Side-chain changes in a nanobody against a Massilia Hpt domain

A histidine, the amino acid that gives histidine phosphotransfer (Hpt) domains their name, sits on one helix of the site considered here. The target is an Hpt domain-containing protein from an unclassified Massilia, possibly just one domain of it. Nothing here rests on binding measurements: every structure and outcome is a prediction.

Target sequence: MSAPDLQGKVDLMAKLFRGRLPVRFEKMNEALAACQAGAADPQAGLTELHRLLHSLAGAAGTFGLDGLGQQAKEIEHQVAALLANGQHSDADLARIGQALHTLQSKN

Starting nanobody: QVQLVESGGGLVQAGGSLRLSCAASGSISGINSLGWYRQAPGKERELVAAIFPVLELIYYADSVKGRFTISRDNAKNTVYLQMNSLKPEDTAVYYCAAGRVALSFDYWGQGTQVTVSS

Structure prediction before any mutation:
Amino acid sequence: MSAPDLQGKVDLMAKLFRGRLPVRFEKMNEALAACQAGAADPQAGLTELHRLLHSLAGAAGTFGLDGLGQQAKEIEHQVAALLANGQHSDADLARIGQALHTLQSKN
Amino acid sequence: QVQLVESGGGLVQAGGSLRLSCAASGSISGINSLGWYRQAPGKERELVAAIFPVLELIYYADSVKGRFTISRDNAKNTVYLQMNSLKPEDTAVYYCAAGRVALSFDYWGQGTQVTVSS
Repeated sequence: MSAPDLQGKVDLMAKLFRGRLPVRFEKMNEALAACQAGAADPQAGLTELHRLLHSLAGAAGTFGLDGLGQQAKEIEHQVAALLANGQHSDADLARIGQALHTLQSKN
Repeated sequence: QVQLVESGGGLVQAGGSLRLSCAASGSISGINSLGWYRQAPGKERELVAAIFPVLELIYYADSVKGRFTISRDNAKNTVYLQMNSLKPEDTAVYYCAAGRVALSFDYWGQGTQVTVSS
């Protein structure tokens, strides 16, 4: 149960959340670009991408957007695995990029 | 527990401005809702503005959009409500509120009176 006067506003807040999805996706694409070979700090890019996906998954879950949340969580796990290894390949980034593209095209 | 202390209320003429502050202390890690409610005499308490950090959302009631701005200073553990272009209908007791779960408010300040004269 939300605080007083908040119950009827949950739908509005979900609409505001969905309206900001393009901004979230833009930041994710920027973070992915920062992971590419020749970037100043590719691991910082992966860390930021992980943060953005974690945040999206959590927020989507809060609004009952289970499809979006699960898809974001799956990509988050892939990024977390790369971070845990301390290294990644161009093929790894291409796979992440395709998954982000698919996530974005569905939302 | 979490303690919230409001300040900055007072009497102001219509068209004027006030800035409310809410200092948070205690077990403040994990706060995921921060906001301002107001209650005018004889009316129910209403949410005026809120920040939901994990959701990356800011909410404003329609009656205050474009006039009020909520913000926070994490270093000071303080949330602010900048109130511009004040109207007599903004007269109310303003309460700072916080919660550990987004979209939920469990902790409340004592309130600060804002009175806008015509």

Numbering runs sequentially along each chain, without an antibody scheme. Mutations are always in the binder, and CDR1, CDR2 and CDR3 are its variable loops. Each trial is made from and compared with the incumbent, the best design so far.

1. The first mutation is V to F at position 54, in CDR2. The starting design has no reliable placement on the target, so V54 has no known contacts. Does the mutation tend to improve or spoil binding? Result: It greatly improves predicted binding, and this variant becomes the incumbent. Binder F54 rests on target G58. Glycine leaves the helix surface exposed, and a broad ring probably covers it better than valine can.

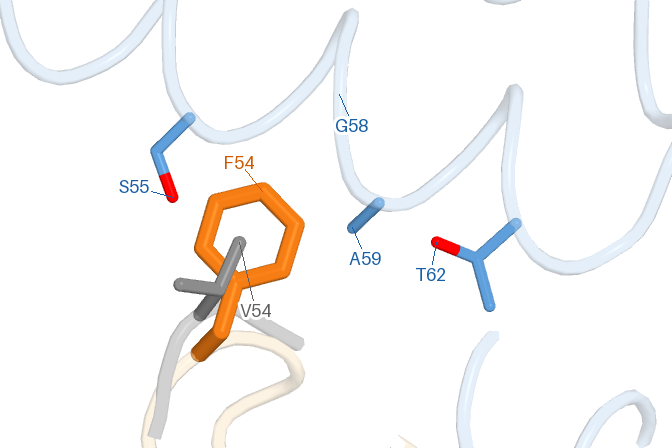
V to F at position 54 near target S55, G58, A59 and T62, with the old side chain gray, the new one orange and target residues blue. Here and below, any dashes link polar atoms that lie close in one sampled model; only those that persist from model to model count as bonds in the text.

2. N to R at position 32 lengthens a CDR1 residue that has no consistent target contact. Is this variant worth synthesizing for tighter binding? Result: No, it is predicted to bind worse. R32 finds no steady partner either. Binder Y37 and W108 gain contact with target A3, but F54 leaves target G58, which may account for the decline.

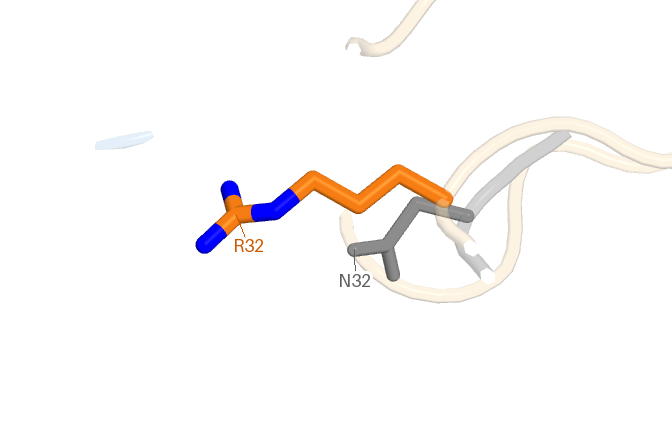
N to R at position 32, with no target residue close enough to draw.

3. This trial pairs L to F at position 57 with R to H at position 100. Binder L57, in CDR2, lies against target M13, L16, F17 and F63, while R100, in CDR3, has no regular partner. Would the pair change binding? Result: Yes, predicted binding is far weaker. The variant has no dependable pose, and neither mutation can be blamed separately.

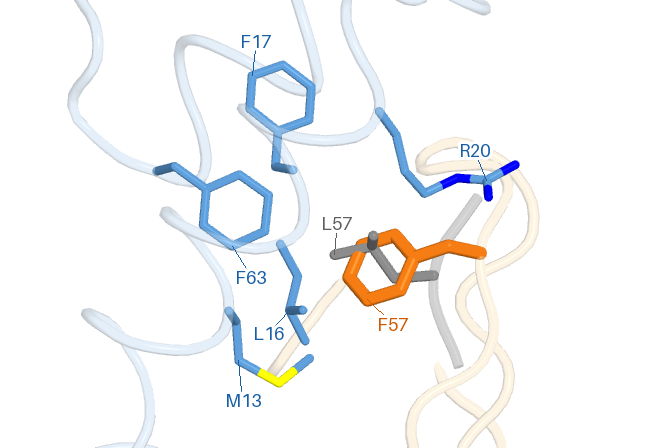
L to F at position 57, with target M13, L16, F17, R20 and F63.

4. The mutations are L to P at position 55, Y to I at position 59 and F to L at position 105. Binder L55 touches target A59, T62 and F63 and has a backbone hydrogen bond to R24. Binder Y59 hydrogen-bonds to target K9 and leans on K9, L12 and M13; binder F105 meets target A3. Is the variant tighter or looser than the incumbent? Result: Much looser, by prediction, with no settled pose. Proline constrains the backbone and isoleucine lacks tyrosine's hydroxyl, so several causes are plausible.

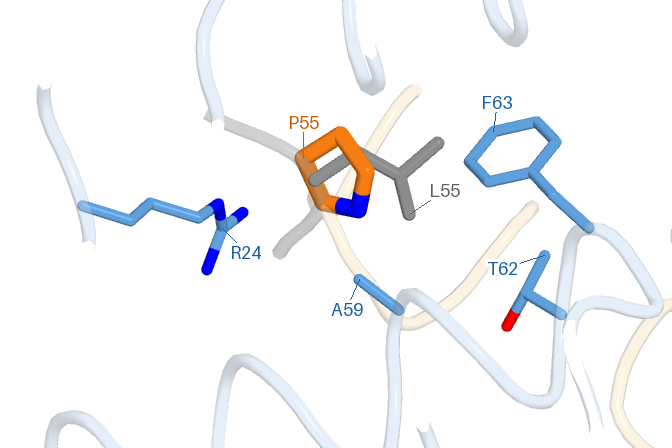
L to P at position 55, with target R24, A59, T62 and F63.

5. L to M at position 57 alters the residue lying against target M13, L16, F17 and F63. Does it help or harm binding? Result: It harms predicted binding severely, leaving no reliable pose. Methionine is also hydrophobic, so shape may matter: a slender, flexible chain could fit this patch poorly.

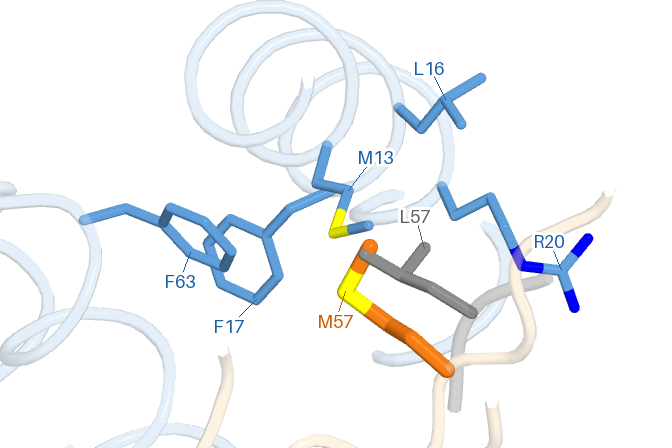
L to M at position 57, with target M13, L16, F17, R20 and F63.

6. This variant combines F to W at position 54, E to I at position 56 and S to T at position 104. Binder F54 covers target G58, E56 forms a salt bridge with target R24, and S104 grazes target L6. Is it worth making for tighter binding? Result: No, it is expected to bind far worse. It cannot be placed with confidence. The larger ring or the loss of the charge pair could be responsible, but neither is isolated.

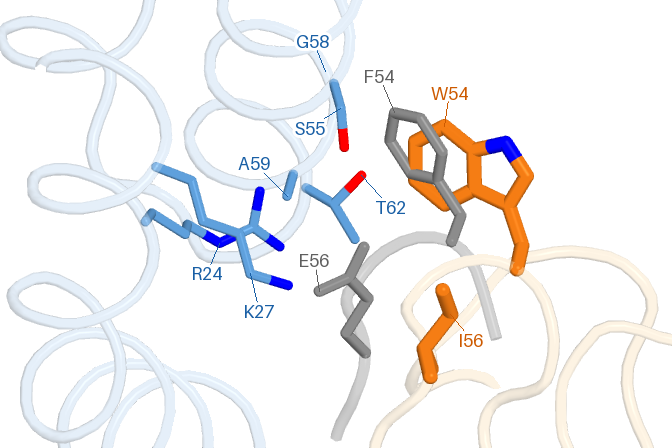
F to W at position 54 and E to I at position 56, with target residues including R24, G58, A59 and T62.

7. Next come N to R at position 32, L to F at position 57 and Y to L at position 59. Binder N32 has no steady contact, L57 meets target M13, L16, F17 and F63, and Y59 touches target K9, L12 and M13, hydrogen-bonding to K9. Would the variant bind any differently from the incumbent? Result: Yes, more strongly in the prediction, and all three mutations carry forward.

   The pose shifts. Binder R32 lies along target G58, G61 and T62 and hydrogen-bonds to the G58 backbone. F57 rests on target M13 and L16, and L59 on target K9. Binder L47 reaches target M1, F54 reaches target H54, and A102 forms a backbone-to-backbone hydrogen bond with target T62. Binder Y37 loses its hold on target P4, and L55 its bond to target R24. Since arginine alone hurt in trial 2, the gain probably depends on the combination and its new pose.

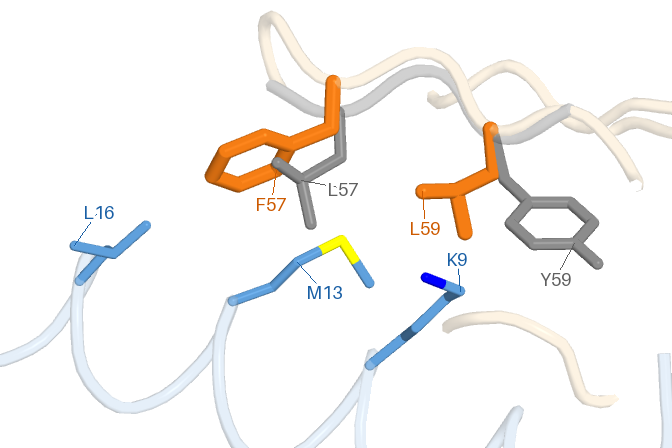
L to F at position 57 and Y to L at position 59, with the old binder laid onto the new pose beside target K9, M13 and L16.

8. R to Q at position 32 accompanies L to T at position 103. Binder R32 spans target G58, G61 and T62 and bonds to the G58 backbone; L103, in CDR3, nestles against target L6 and V10. Is the variant tighter or looser? Result: Far looser, as modelled, with no trustworthy pose. Glutamine has less reach and threonine less hydrophobic surface, and either could matter.

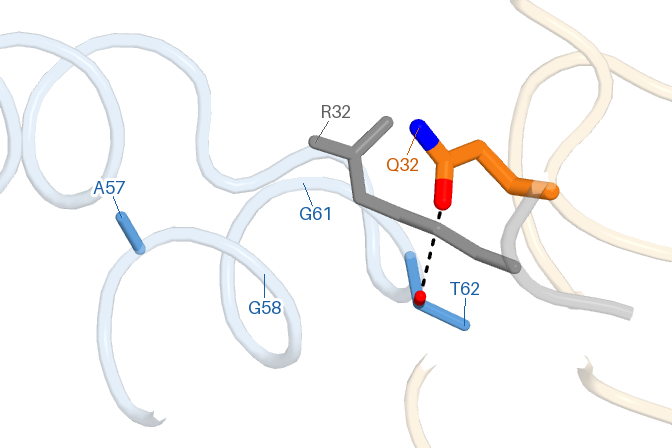
R to Q at position 32, with target A57, G58, G61 and T62.

9. F to L at position 57 restores the original residue where the ring now meets target M13 and L16. Does this improve or spoil binding? Result: It spoils predicted binding badly. L57 keeps target M13 but misses L16. Binder F52 also loses target M13, and R32 its hydrogen bond to target G58. This lone mutation suggests that, in the shifted pose, the ring both spans the patch and steadies other contacts.

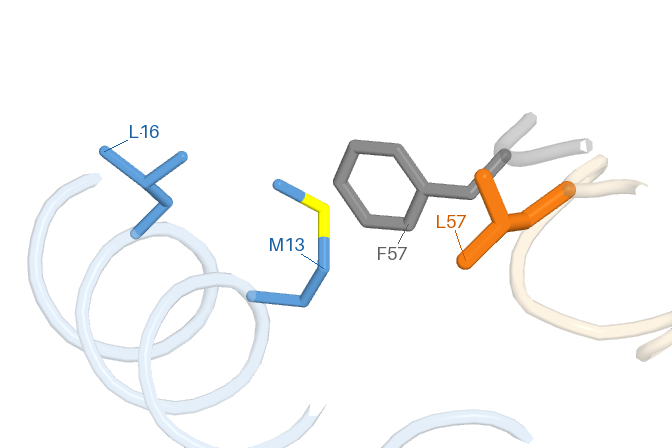
F to L at position 57, with target M13 and L16.

10. The mutations are F to L at position 54, L to T at position 55 and V to L at position 101. Binder F54 touches target H54 and G58, L55 sits against target A59, T62 and F63, and V101 skims target G61, T62 and G64. Is the variant worth synthesizing? Result: No, its computed binding is far worse. No reliable pose emerges. Shrinking two adjacent hydrophobic side chains may uncover the helix, though position 101 could contribute.

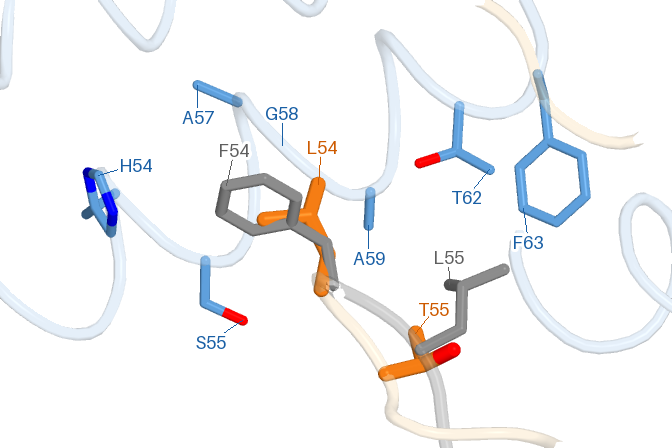
F to L at position 54 and L to T at position 55, laid onto the earlier pose near target H54, G58, A59, T62 and F63.

11. R to H at position 100 joins V to Q at position 101, both in CDR3. Binder R100 just brushes target G61, and V101 brushes target G61, T62 and G64. Would binding change? Result: Yes, it is predicted to strengthen, and this variant becomes the incumbent. H100 lightly touches target G61 and T62, Q101 keeps valine's faint contacts, and R32 loses its hydrogen bond to target G58. These contacts do not explain the gain, and neither mutation earns the credit alone.

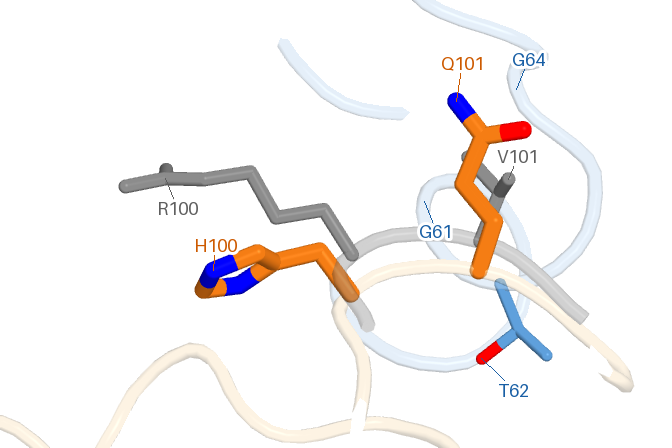
R to H at position 100 and V to Q at position 101, with target G61, T62 and G64.

12. S to R at position 104 adds a positive charge to a CDR3 residue with no steady target contact. Is the variant tighter or looser? Result: Neither; predicted affinity roughly matches the incumbent, which stays. R104 also finds no partner, so the position probably lies outside the interface.

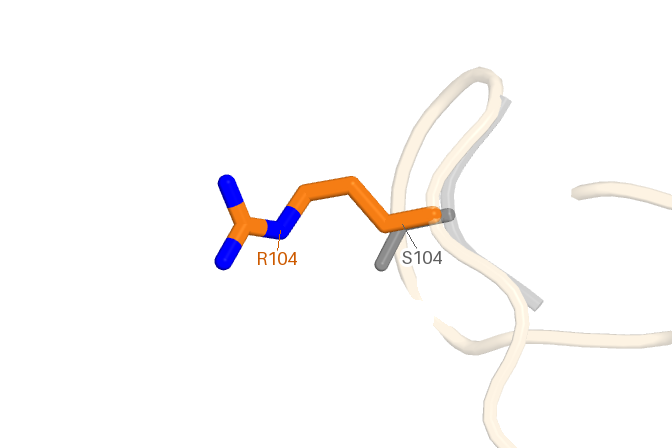
S to R at position 104, with no target residue near enough to draw.

13. This trial pairs L to M at position 59 with H to Q at position 100. Binder L59 rests on target K9 and M13, and H100 grazes target G61 and T62. Does the pair improve or spoil binding? Result: It weakens predicted binding. M59 keeps target K9 but loses M13, while Q100 touches as lightly as histidine did. The lost hydrophobic contact is a plausible cause, though it is not isolated.

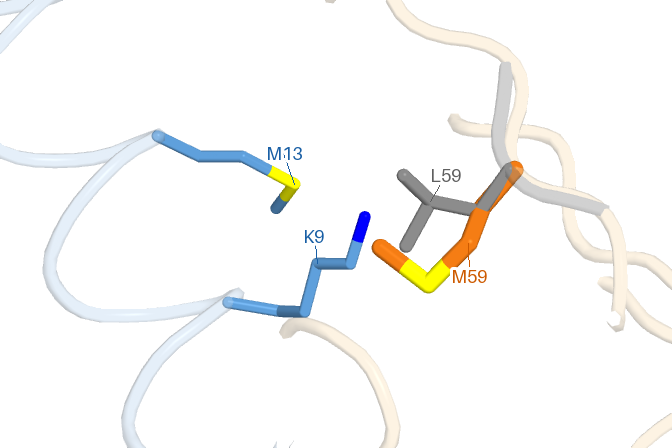
L to M at position 59, with target K9 and M13.

14. The mutations are F to I at position 54 and F to L at position 57. Binder F54 covers target G58 and A59, and F57 covers target M13 and L16. Is this variant worth making? Result: No, it is predicted to bind far worse, with no dependable pose. Leucine at 57 was costly alone in trial 9, so the separate effect of isoleucine is unknown.

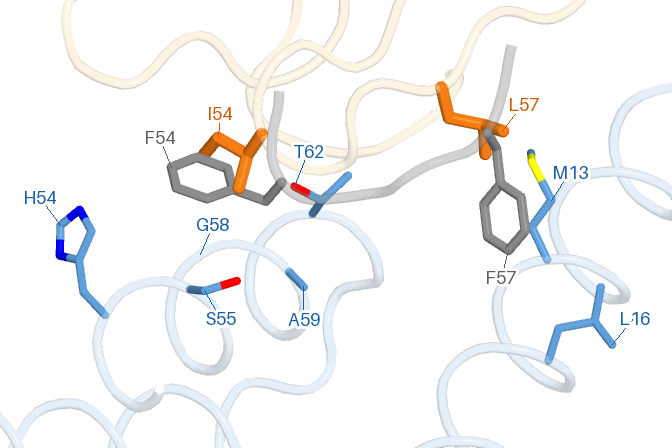
F to I at position 54 and F to L at position 57, with target residues including M13, L16, G58 and A59.

15. Here F to R at position 54 comes with L to P at position 55 and L to R at position 103. Binder F54 touches target G58 and A59, L55 touches target A59, T62 and F63, and L103 touches target L6 and V10. Would the variant bind differently? Result: Yes, far more weakly by prediction, and its placement is uncertain. Charges against nonpolar surfaces and a proline in CDR2 could each be disruptive.

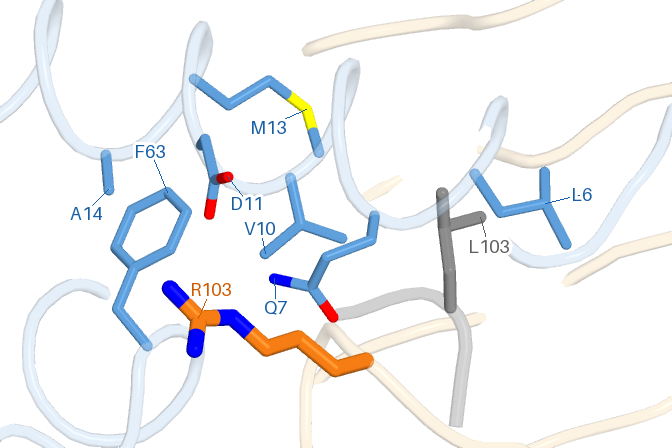
L to R at position 103, laid onto the earlier pose near target residues including L6, V10 and M13.

16. The mutations are L to A at position 55, A to G at position 102 and L to N at position 103. Binder L55 meets target A59, T62 and F63, and L103 meets target L6 and V10. A102 fits against target V10 and F63, its backbone bonded to that of T62. Is the variant tighter or looser? Result: Much looser in the prediction, without a settled pose. Each mutation removes hydrophobic surface, and glycine may also slacken CDR3.

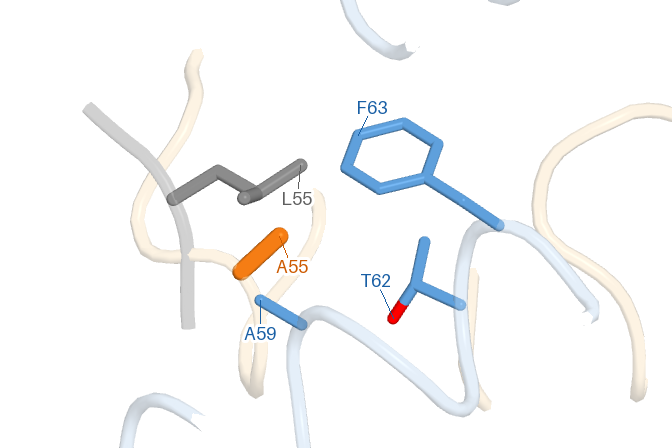
L to A at position 55, with target A59, T62 and F63.

17. R to H at position 32 accompanies A to R at position 102. Binder R32 lies on target G61 and T62; A102 touches target V10 and F63 and shares a backbone hydrogen bond with T62. Does the pair help or harm binding? Result: It greatly harms predicted binding, and no reliable pose remains. Arginine may be too large for alanine's space, though the shorter side chain at 32 could also matter.

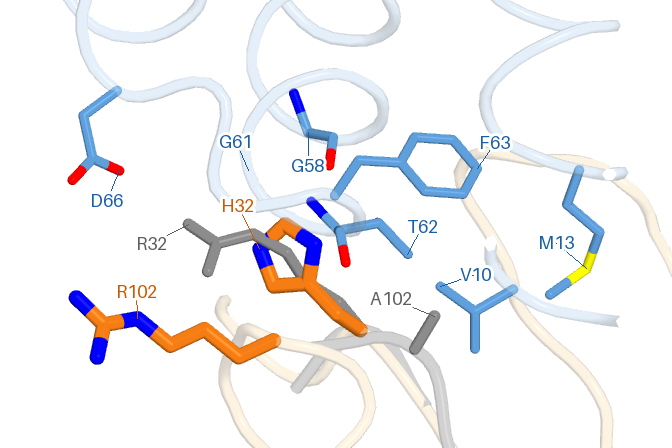
A to R at position 102 and R to H at position 32, laid onto the earlier pose near target V10, G61, T62 and F63.

18. E to D at position 56 shortens an acidic CDR2 side chain that only brushes target R20. Is it worth synthesizing for tighter binding? Result: Probably not; predicted binding looks unchanged, and the incumbent stays. D56 has no consistent contact, suggesting that the touch on R20 contributes little.

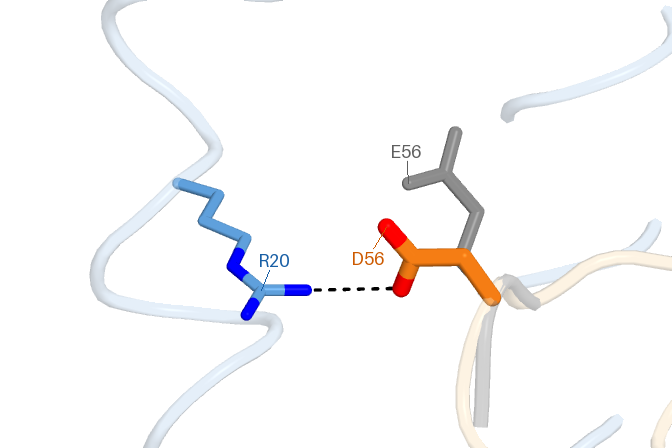
E to D at position 56, with target R20.

The best design overall comes from trial 11. It carries R32, F54, F57, L59, H100 and Q101, has a confidently modelled interface, and is predicted to bind far better than the start.

Final nanobody: QVQLVESGGGLVQAGGSLRLSCAASGSISGIRSLGWYRQAPGKERELVAAIFPFLEFILYADSVKGRFTISRDNAKNTVYLQMNSLKPEDTAVYYCAAGHQALSFDYWGQGTQVTVSS

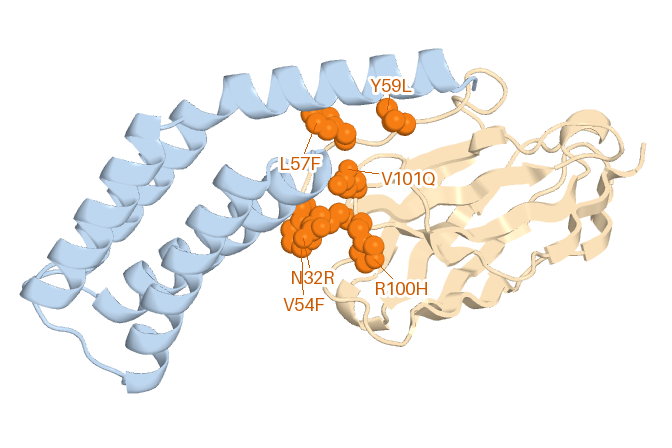
The final complex, with the target pale blue, the binder pale orange and the side chains that differ from the start as orange spheres.

What does this target want from a binder? The predictions favor hydrophobic cover of its helices, mainly from CDR2. The clearest evidence is for phenylalanine at binder position 54, over target G58 and A59, and, in the final pose, at position 57, over target M13 and L16. Binder F52 and L59 add cover on target M13, L59 also meets target K9, and framework L47 touches target M1.

Combined mutations give less direct support for leucine at 55 against target A59, T62 and F63, and leucine at 103 against target L6 and V10. They also favor a small alanine at 102, close enough for its backbone to bond to target T62. A long arginine at 32 suits target G61 and T62, but only alongside the other mutations of trial 7. H100 and Q101 are favored as a pair, while positions 56 and 104 tolerate the substitutions tried alone.

The predictions argue against giving up either ring, shrinking the leucines at 55 and 103, or putting charge or proline into the hydrophobic core of the interface.